# Reading a nanobody interface with a Clostridium DUF1659 protein

The starting design is a 119-residue nanobody that sets its three CDR loops and part of its framework against a largely hydrophobic face of a DUF1659 domain-containing protein from Clostridium.

Target sequence: MAVTSNINKRQLSLNYATLNSKGKQINKSINFKNIDTAASLDNIYYIGNEISKLLSVTISNIATVDNSTITA

Starting nanobody: QVQLQESGGGLVQAGGSLRLSCAASGSISSLNIMGWYRQAPGKEREFVAAIINGTELKYRDSVKGRFTISRDNAKNTVYLQMNSLKPEDTAVYYCAAIRIYSNGAAVYWGQGTQVTVSS

A model of the two together, with the target as the first chain:
């Protein structure tokens, strides 16, 4: 019996570094829920970059945050 | 499809205040980002303020503490309260909205409203 994993929920995460009021670098995220689990990574990456340009943030990375169901 | 219409621009003396409104002709409940941009003559359009996911506020550093973005979901309207205005705030102000679909994103722009701050 093989154990398998399926993504059932996906978020897009735009991760970036900024400076706090004391000039120290901190990491922040902007998250968008309910991304189609079947959406291509190319398309997700394109969307993330376009949003970063519109919000004038220099992103460190674009990521997905996935919830998976594990079954046997 | 969303149509955006700005209003509330005008001429004001430095130190004064204006409140911009952006009325949407479609449902705004599905919009991921609503915000304000501005463009002065001969300059690139620049980010001013946004509401992200209906709750998170982000501001350009030069307007922080002076400008406040808000929205009224019942009226499908986003506002920009601009206080302590300076001549460098003079620009055409555009309302923008972003809808993220499962396979793409759409950006909607208004026609703009002129804000002129005299010294």
């Amino acid at each position: 019996m093989a154990v398998t994993s399926n993504i059932n929920k996906r978020q897009l995460s735009l991760n970036y570094a900024t400076l706090n009021s004391k000039g120290k670098q901190i990491n922040k995220s902007i998250n968008f829920k309910n991304i189609d689990t079947a959406a291509s990574l190319d398309n997700i990456y394109y969307i993330g970059n376009e949003i970063s340009k519109l919000l004038s943030v220099t992103i460190s990375n674009i990521a997905t945050v996935d919830n998976s169901t594990i079954t046997a | 499809q969303v149509q955006l219409q700005e209003s509330g621009g005008g001429l004001v003396q430095a130190g004064g205040s204006l409140r911009l409104s952006c009325a949407a002709s479609g449902s705004i409940s599905s919009l991921n980002i609503m915000g304000w941009y501005r463009q002065a003559p001969g300059k690139e359009r620049e980010f001013v303020a946004a509401i992200i996911n209906g709750t998170e506020l982000k501001y350009r550093d030069s307007v922080k503490g002076r400008f406040t973005i808000s929205r009224d979901n019942a009226k499908n309207t986003v506002y920009l309260q601009m206080n302590s205005l300076k001549p460098e705030d003079t620009a055409v102000y555009y309302c923008a909205a972003i809808r993220i679909y499962s396979n793409g994103a759409a950006v909607y722009w208004g026609q703009g409203t002129q804000v002129t701050v005299s010294s």

Numbering runs sequentially along each chain, without an antibody scheme. CDR1 and CDR2 gather around target F32 and L55, framework Y37 hydrogen-bonds to the backbone of target L54, and CDR3 reaches from target D36 to the helical residues I51 and L54.

All structures here are computed, so read every effect on binding as a prediction, not a measurement. Substitutions are always in the nanobody, and each mutant is compared with the baseline, the best design so far.

## CDR3 and the surroundings of target F32

Q: In CDR3, I100 rests against target F32 and I51, while A105 grazes target I47. What do I100Q and A105G do together?

A: The pair is predicted to be damaging, and the model finds no reliable pose. A polar amide may suit this hydrophobic patch poorly, or glycine may loosen the loop.

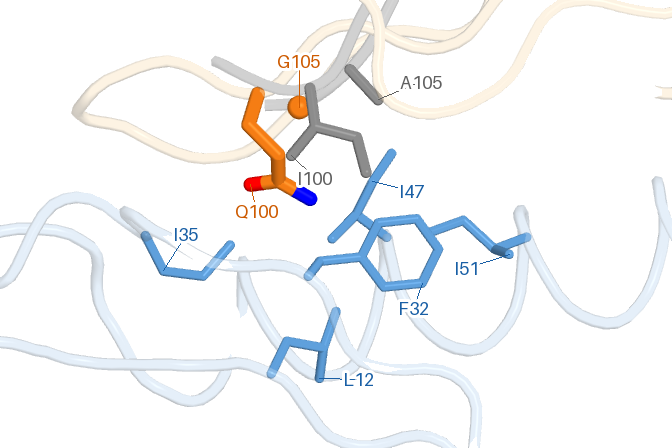
I100Q and A105G near target F32, I47 and I51, with old side chains gray, new ones orange and target residues blue. In every panel, a dashed line is a polar contact in that particular model; the text follows the consensus of the predictions, so the two can differ.

Q: S102 in CDR3 lies against target D36. How does S102L fare?

A: It is predicted to be tolerated, and the baseline stays. Leucine also reaches target A38 and A39, and nanobody I100 meets target I35, but these extra contacts apparently add little.

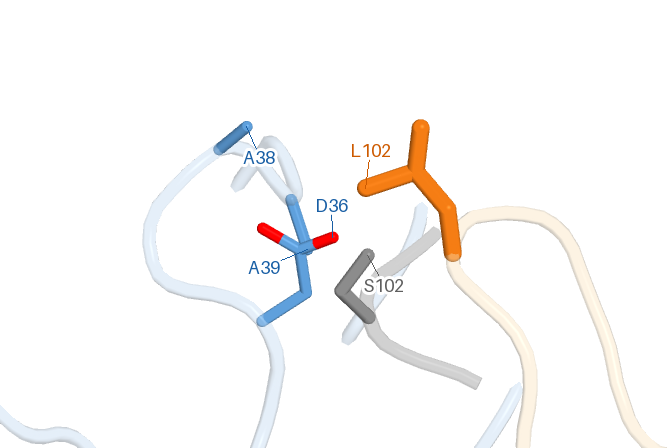
S102L beside target D36, A38 and A39.

Q: I33 in CDR1 touches target F32 and L55. What follows from I33T?

A: The mutant is predicted to bind more weakly, with no dependable placement. Threonine is smaller and more polar, so it probably covers these hydrophobic side chains less well.

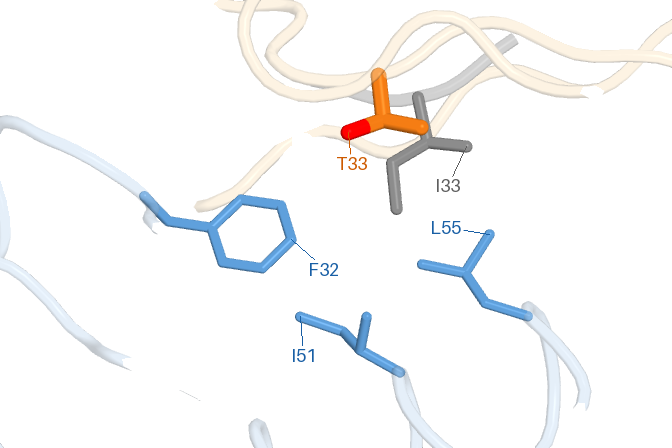
I33T among target F32, I51 and L55.

Q: I100 contacts target F32 and I51, and the backbone of N103 in CDR3 hydrogen-bonds to target N43. What about I100V with N103P?

A: Predicted binding is essentially unchanged, and neither is kept. Valine retains both contacts, while proline has no stable partner. Nanobody Y101 gains target I35, and S102 leaves target D36. The bond from position 103 seems dispensable.

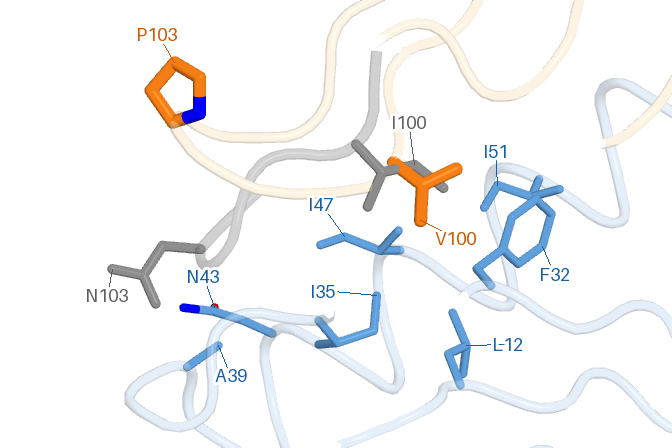
I100V and N103P with target F32, I35, N43 and I51.

Q: N53 in CDR2 hydrogen-bonds to the backbone of target N31 and leans on target F32. What does N53W do?

A: It is predicted to be damaging. No trustworthy pose emerges, so the cause is uncertain, but the bulky indole may be hard to fit beside the target strand.

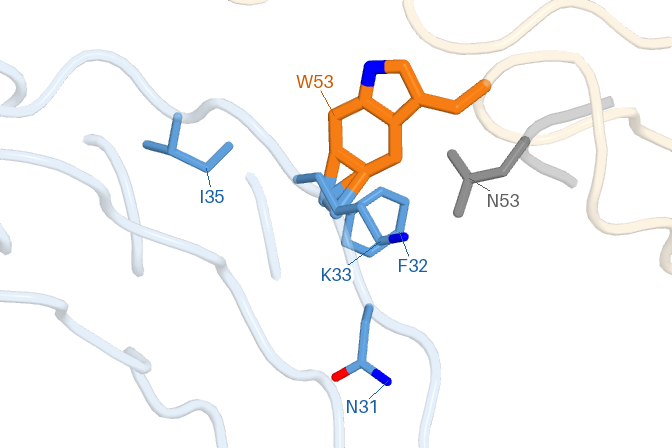
N53W next to target N31, F32 and K33.

Q: Y101 in CDR3 only brushes target I47. How does Y101L compare?

A: This mutant is predicted to bind far more tightly and becomes the baseline. Leucine makes the same faint contact, but the backbone of A105 gains a hydrogen bond to target E50 as N103 loses its bond to target N43. The benefit may be indirect, coming from how the loop settles.

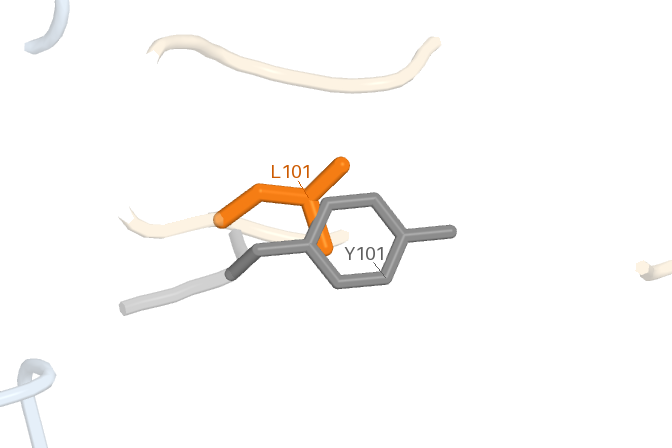
Y101L, with no target residue near enough to be drawn.

## The patch around target L55 and V57

Q: K58 in CDR2 lies along target V57. What happens with K58V?

A: Weaker binding is predicted. Valine only skims target I30, L55 and V57, probably because it lacks lysine's reach.

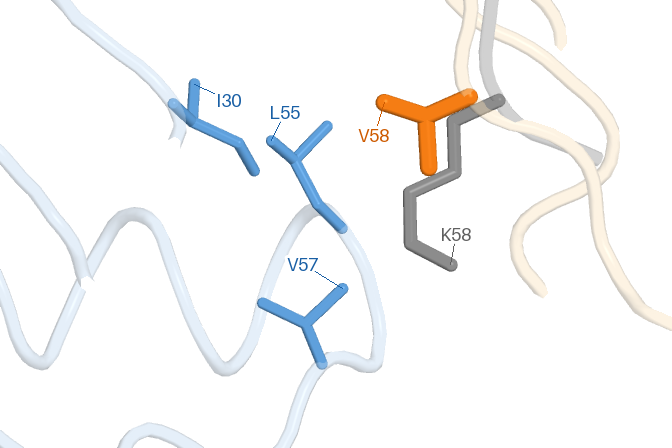
K58V facing target I30, L55 and V57.

Q: K58 contacts target V57, whereas R99 in CDR3 has no lasting target contact. What comes of K58R with R99K?

A: The pair is predicted to be advantageous, and both join the baseline. R58 still meets target V57, and K99 has no steady partner. These contacts neither explain the gain nor show which substitution supplies it.

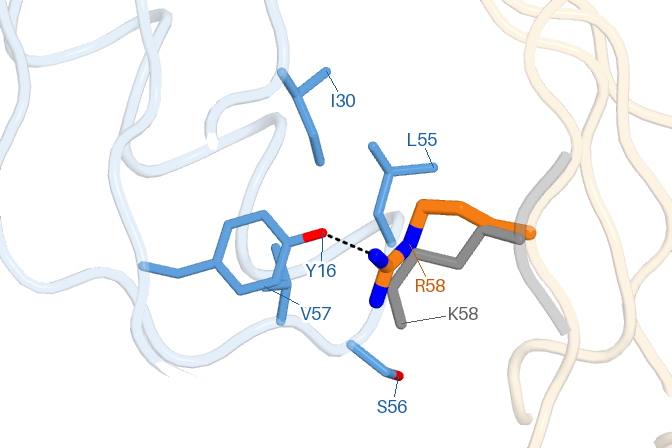
K58R near target L55, S56 and V57.

Q: I33 sits against target F32 and L55. Does the isomer swap I33L matter?

A: It is predicted to be severely damaging. Leucine keeps target L55 but loses target F32, while nanobody F47 and R58 part from target S56 and V57, respectively. Shape, as well as hydrophobicity, seems to count here.

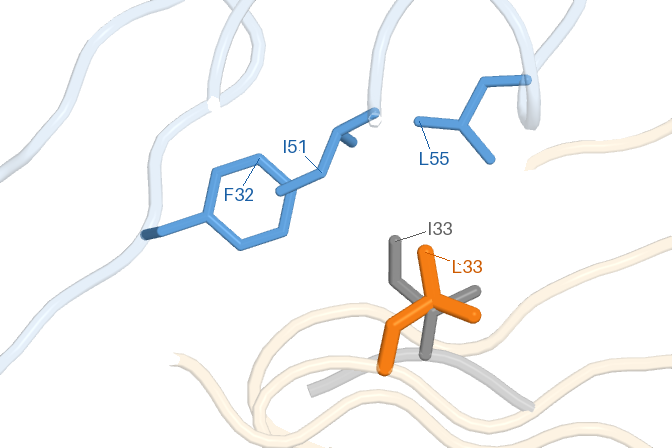
I33L with target F32, I51 and L55.

Q: R58 touches target V57, and I100 now nestles among target F32, I35, I47 and I51. What do R58F and I100F bring?

A: The mutant is predicted to bind much more weakly. F58 spreads over target Y16, I30, L55 and V57, and F100 keeps isoleucine's partners. Nanobody I33 gains target I51, but nanobody N32 loses target F32. The rings may shift the fit, though neither can be blamed alone.

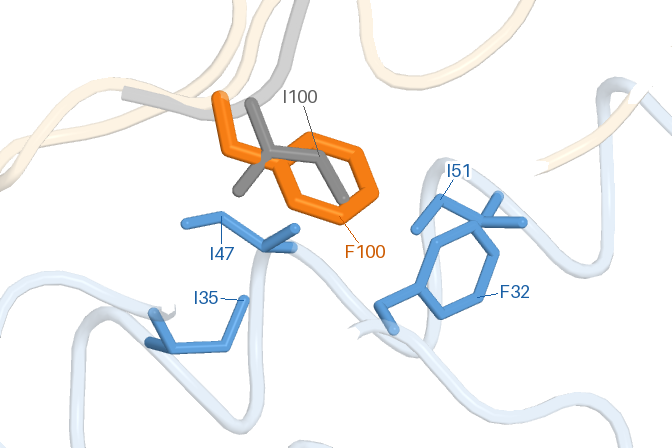
I100F amid target F32, I35, I47 and I51.

## CDR3 along the target helix

Q: N103 now lightly touches target N43, Y46 and I47. What is the effect of N103Y?

A: The substitution is predicted to be tolerated and is not adopted. Tyrosine makes the same glancing contacts, suggesting a position at the rim of the interface.

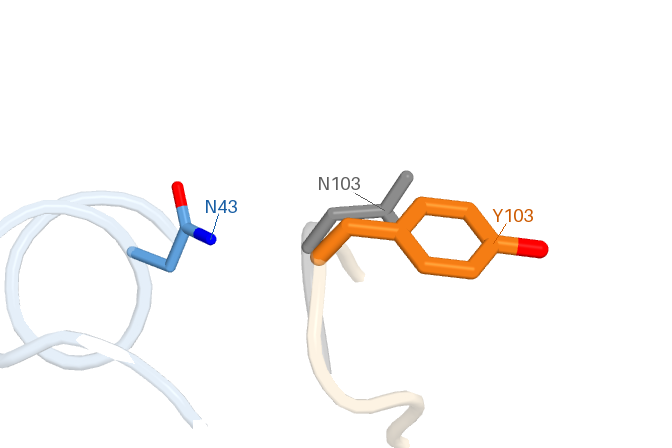
N103Y beside target N43.

Q: I100 contacts target F32, I35, I47 and I51. S102 touches target D36 and hydrogen-bonds through its backbone to target N43. How do I100M and S102D fare?

A: Together they are predicted to be very damaging. Methionine retains only target F32, and aspartate puts a negative charge against target D36. Lost packing and charge repulsion could each contribute.

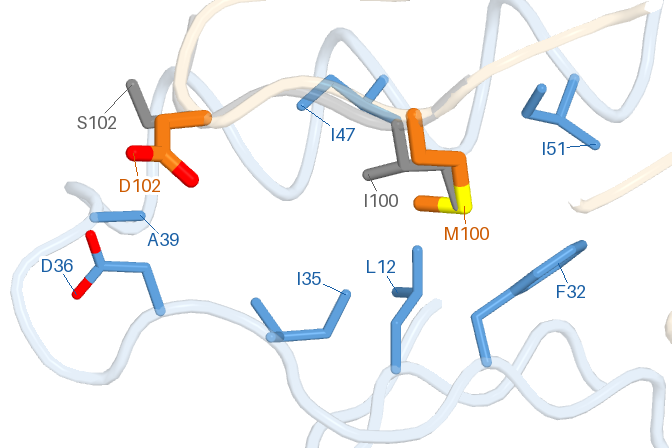
I100M and S102D near target F32, I35, D36, I47 and I51.

Q: V107 in CDR3 now just grazes target L54. What does V107L change?

A: Much weaker binding is predicted. Leucine holds no steady contact, and the backbone bond from S102 to target N43 disappears. Valine may support the loop's shape more than its light contact suggests.

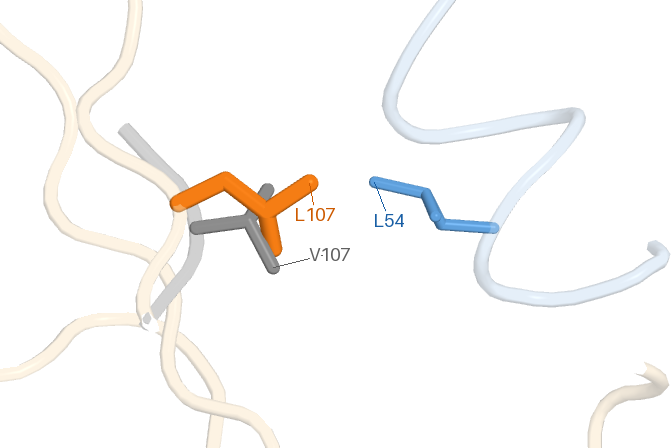
V107L next to target L54.

Q: N103 skims target N43, Y46 and I47. What about N103T?

A: The prediction is neutral, so the baseline stands. Threonine brushes the same residues, again implying that this side chain contributes little.

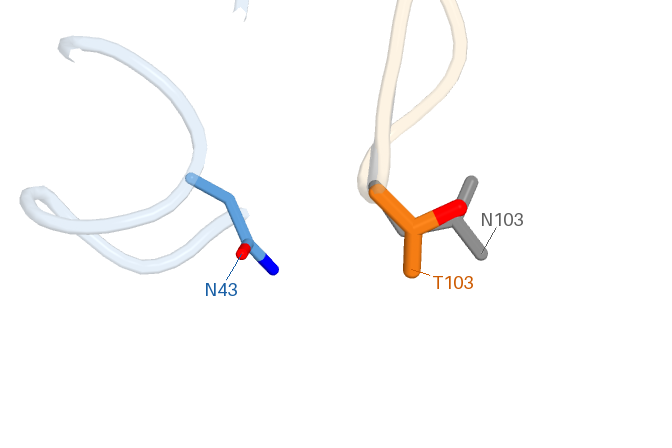
N103T beside target N43.

Q: A105 hydrogen-bonds through its backbone to target E50. How does A105L compare?

A: It is predicted to be advantageous and enters the baseline. In place of that bond, leucine lies against target E50 and I51, probably burying helix surface that alanine cannot reach.

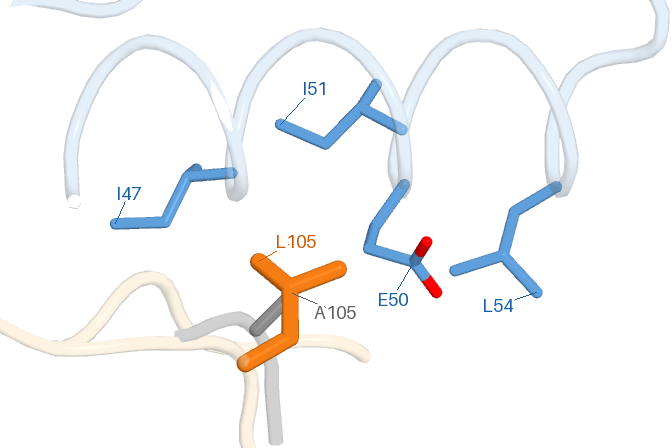
A105L with target I47, E50, I51 and L54.

## The CDR2 and CDR3 flanks

Q: N53 hydrogen-bonds to the backbone of target N31, and S102 touches target D36. What results from N53Y with S102T?

A: The pair is predicted to be tolerated and is not carried forward. Tyrosine has no stable contact, threonine hydrogen-bonds to target D36 and touches target A39, and R58 gains target L55. A loss and a gain may cancel, or both may be minor.

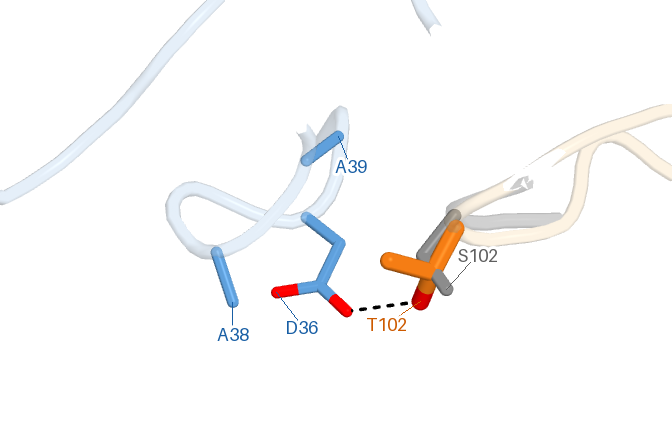
S102T near target D36, A38 and A39.

Q: L105 rests on target E50 and I51. What does L105I do?

A: Predicted binding stays about level, and leucine remains. Isoleucine keeps both partners and adds target I47, so this site seems to accept either shape.

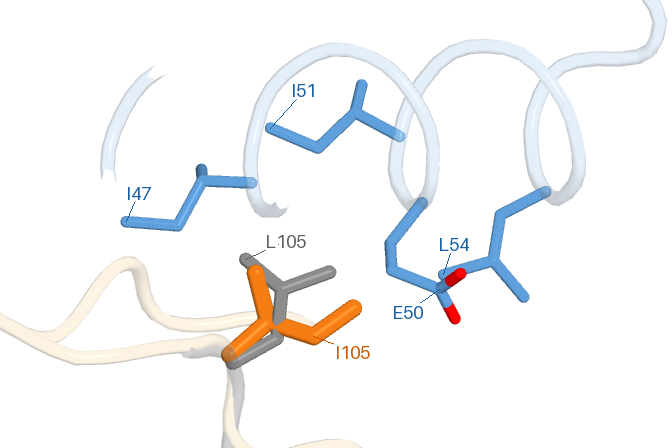
L105I against target I47, E50, I51 and L54.

Q: R58 now hydrogen-bonds to the backbone of target L55 and S56 while lying against target V57. What follows from R58V?

A: The mutant is predicted to bind more weakly. Valine loses those bonds and only brushes target Y16, I30, L55 and V57. As with K58V, it is probably too short, and it has no polar tip.

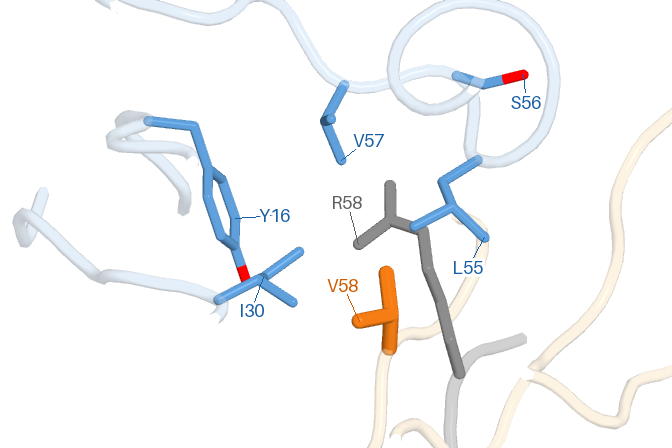
R58V facing target Y16, I30, L55, S56 and V57.

## The interface as a whole

The best design carries K58R, R99K, Y101L and A105L. Its modelled pose is confident, and it is predicted to bind far more tightly than the start.

Final nanobody: QVQLQESGGGLVQAGGSLRLSCAASGSISSLNIMGWYRQAPGKEREFVAAIINGTELRYRDSVKGRFTISRDNAKNTVYLQMNSLKPEDTAVYYCAAIKILSNGLAVYWGQGTQVTVSS

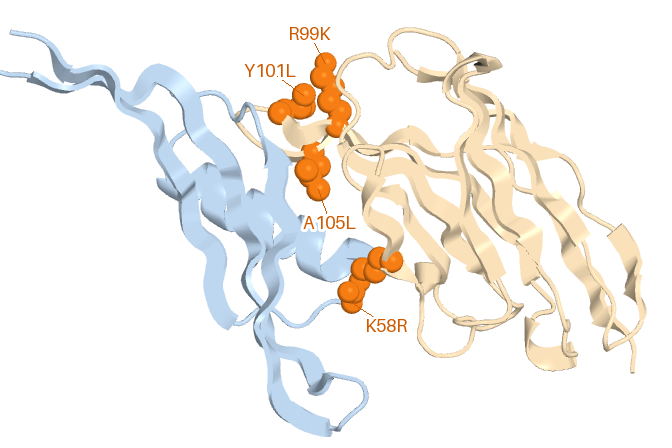
The final complex, with the target pale blue, the nanobody pale orange and side chains that differ from the start as orange spheres.

The predictions favor closely fitted aliphatic side chains over the target's hydrophobic face. Nanobody I33 spans target F32 and L55, and position 100 suits isoleucine or perhaps valine against target F32 and I51. Position 105 takes leucine or isoleucine on the helix. Nanobody N32, Y37, F47, I52 and I98 complete this surface but are untested.

Around that core, the predictions favor a long, basic side chain at 58, best as arginine paired with K99, reaching the backbone of target L55 and S56. They also favor leucine at 101 and valine at 107, possibly for loop shape. Position 103 is permissive, and 102 accepts the uncharged replacements tried.

The substitutions to avoid are threonine or leucine at 33, tryptophan at 53, valine at 58 and leucine at 107. Paired mutants also cast doubt on glutamine, methionine or phenylalanine at 100, phenylalanine at 58, glycine at 105 and a negative charge beside target D36.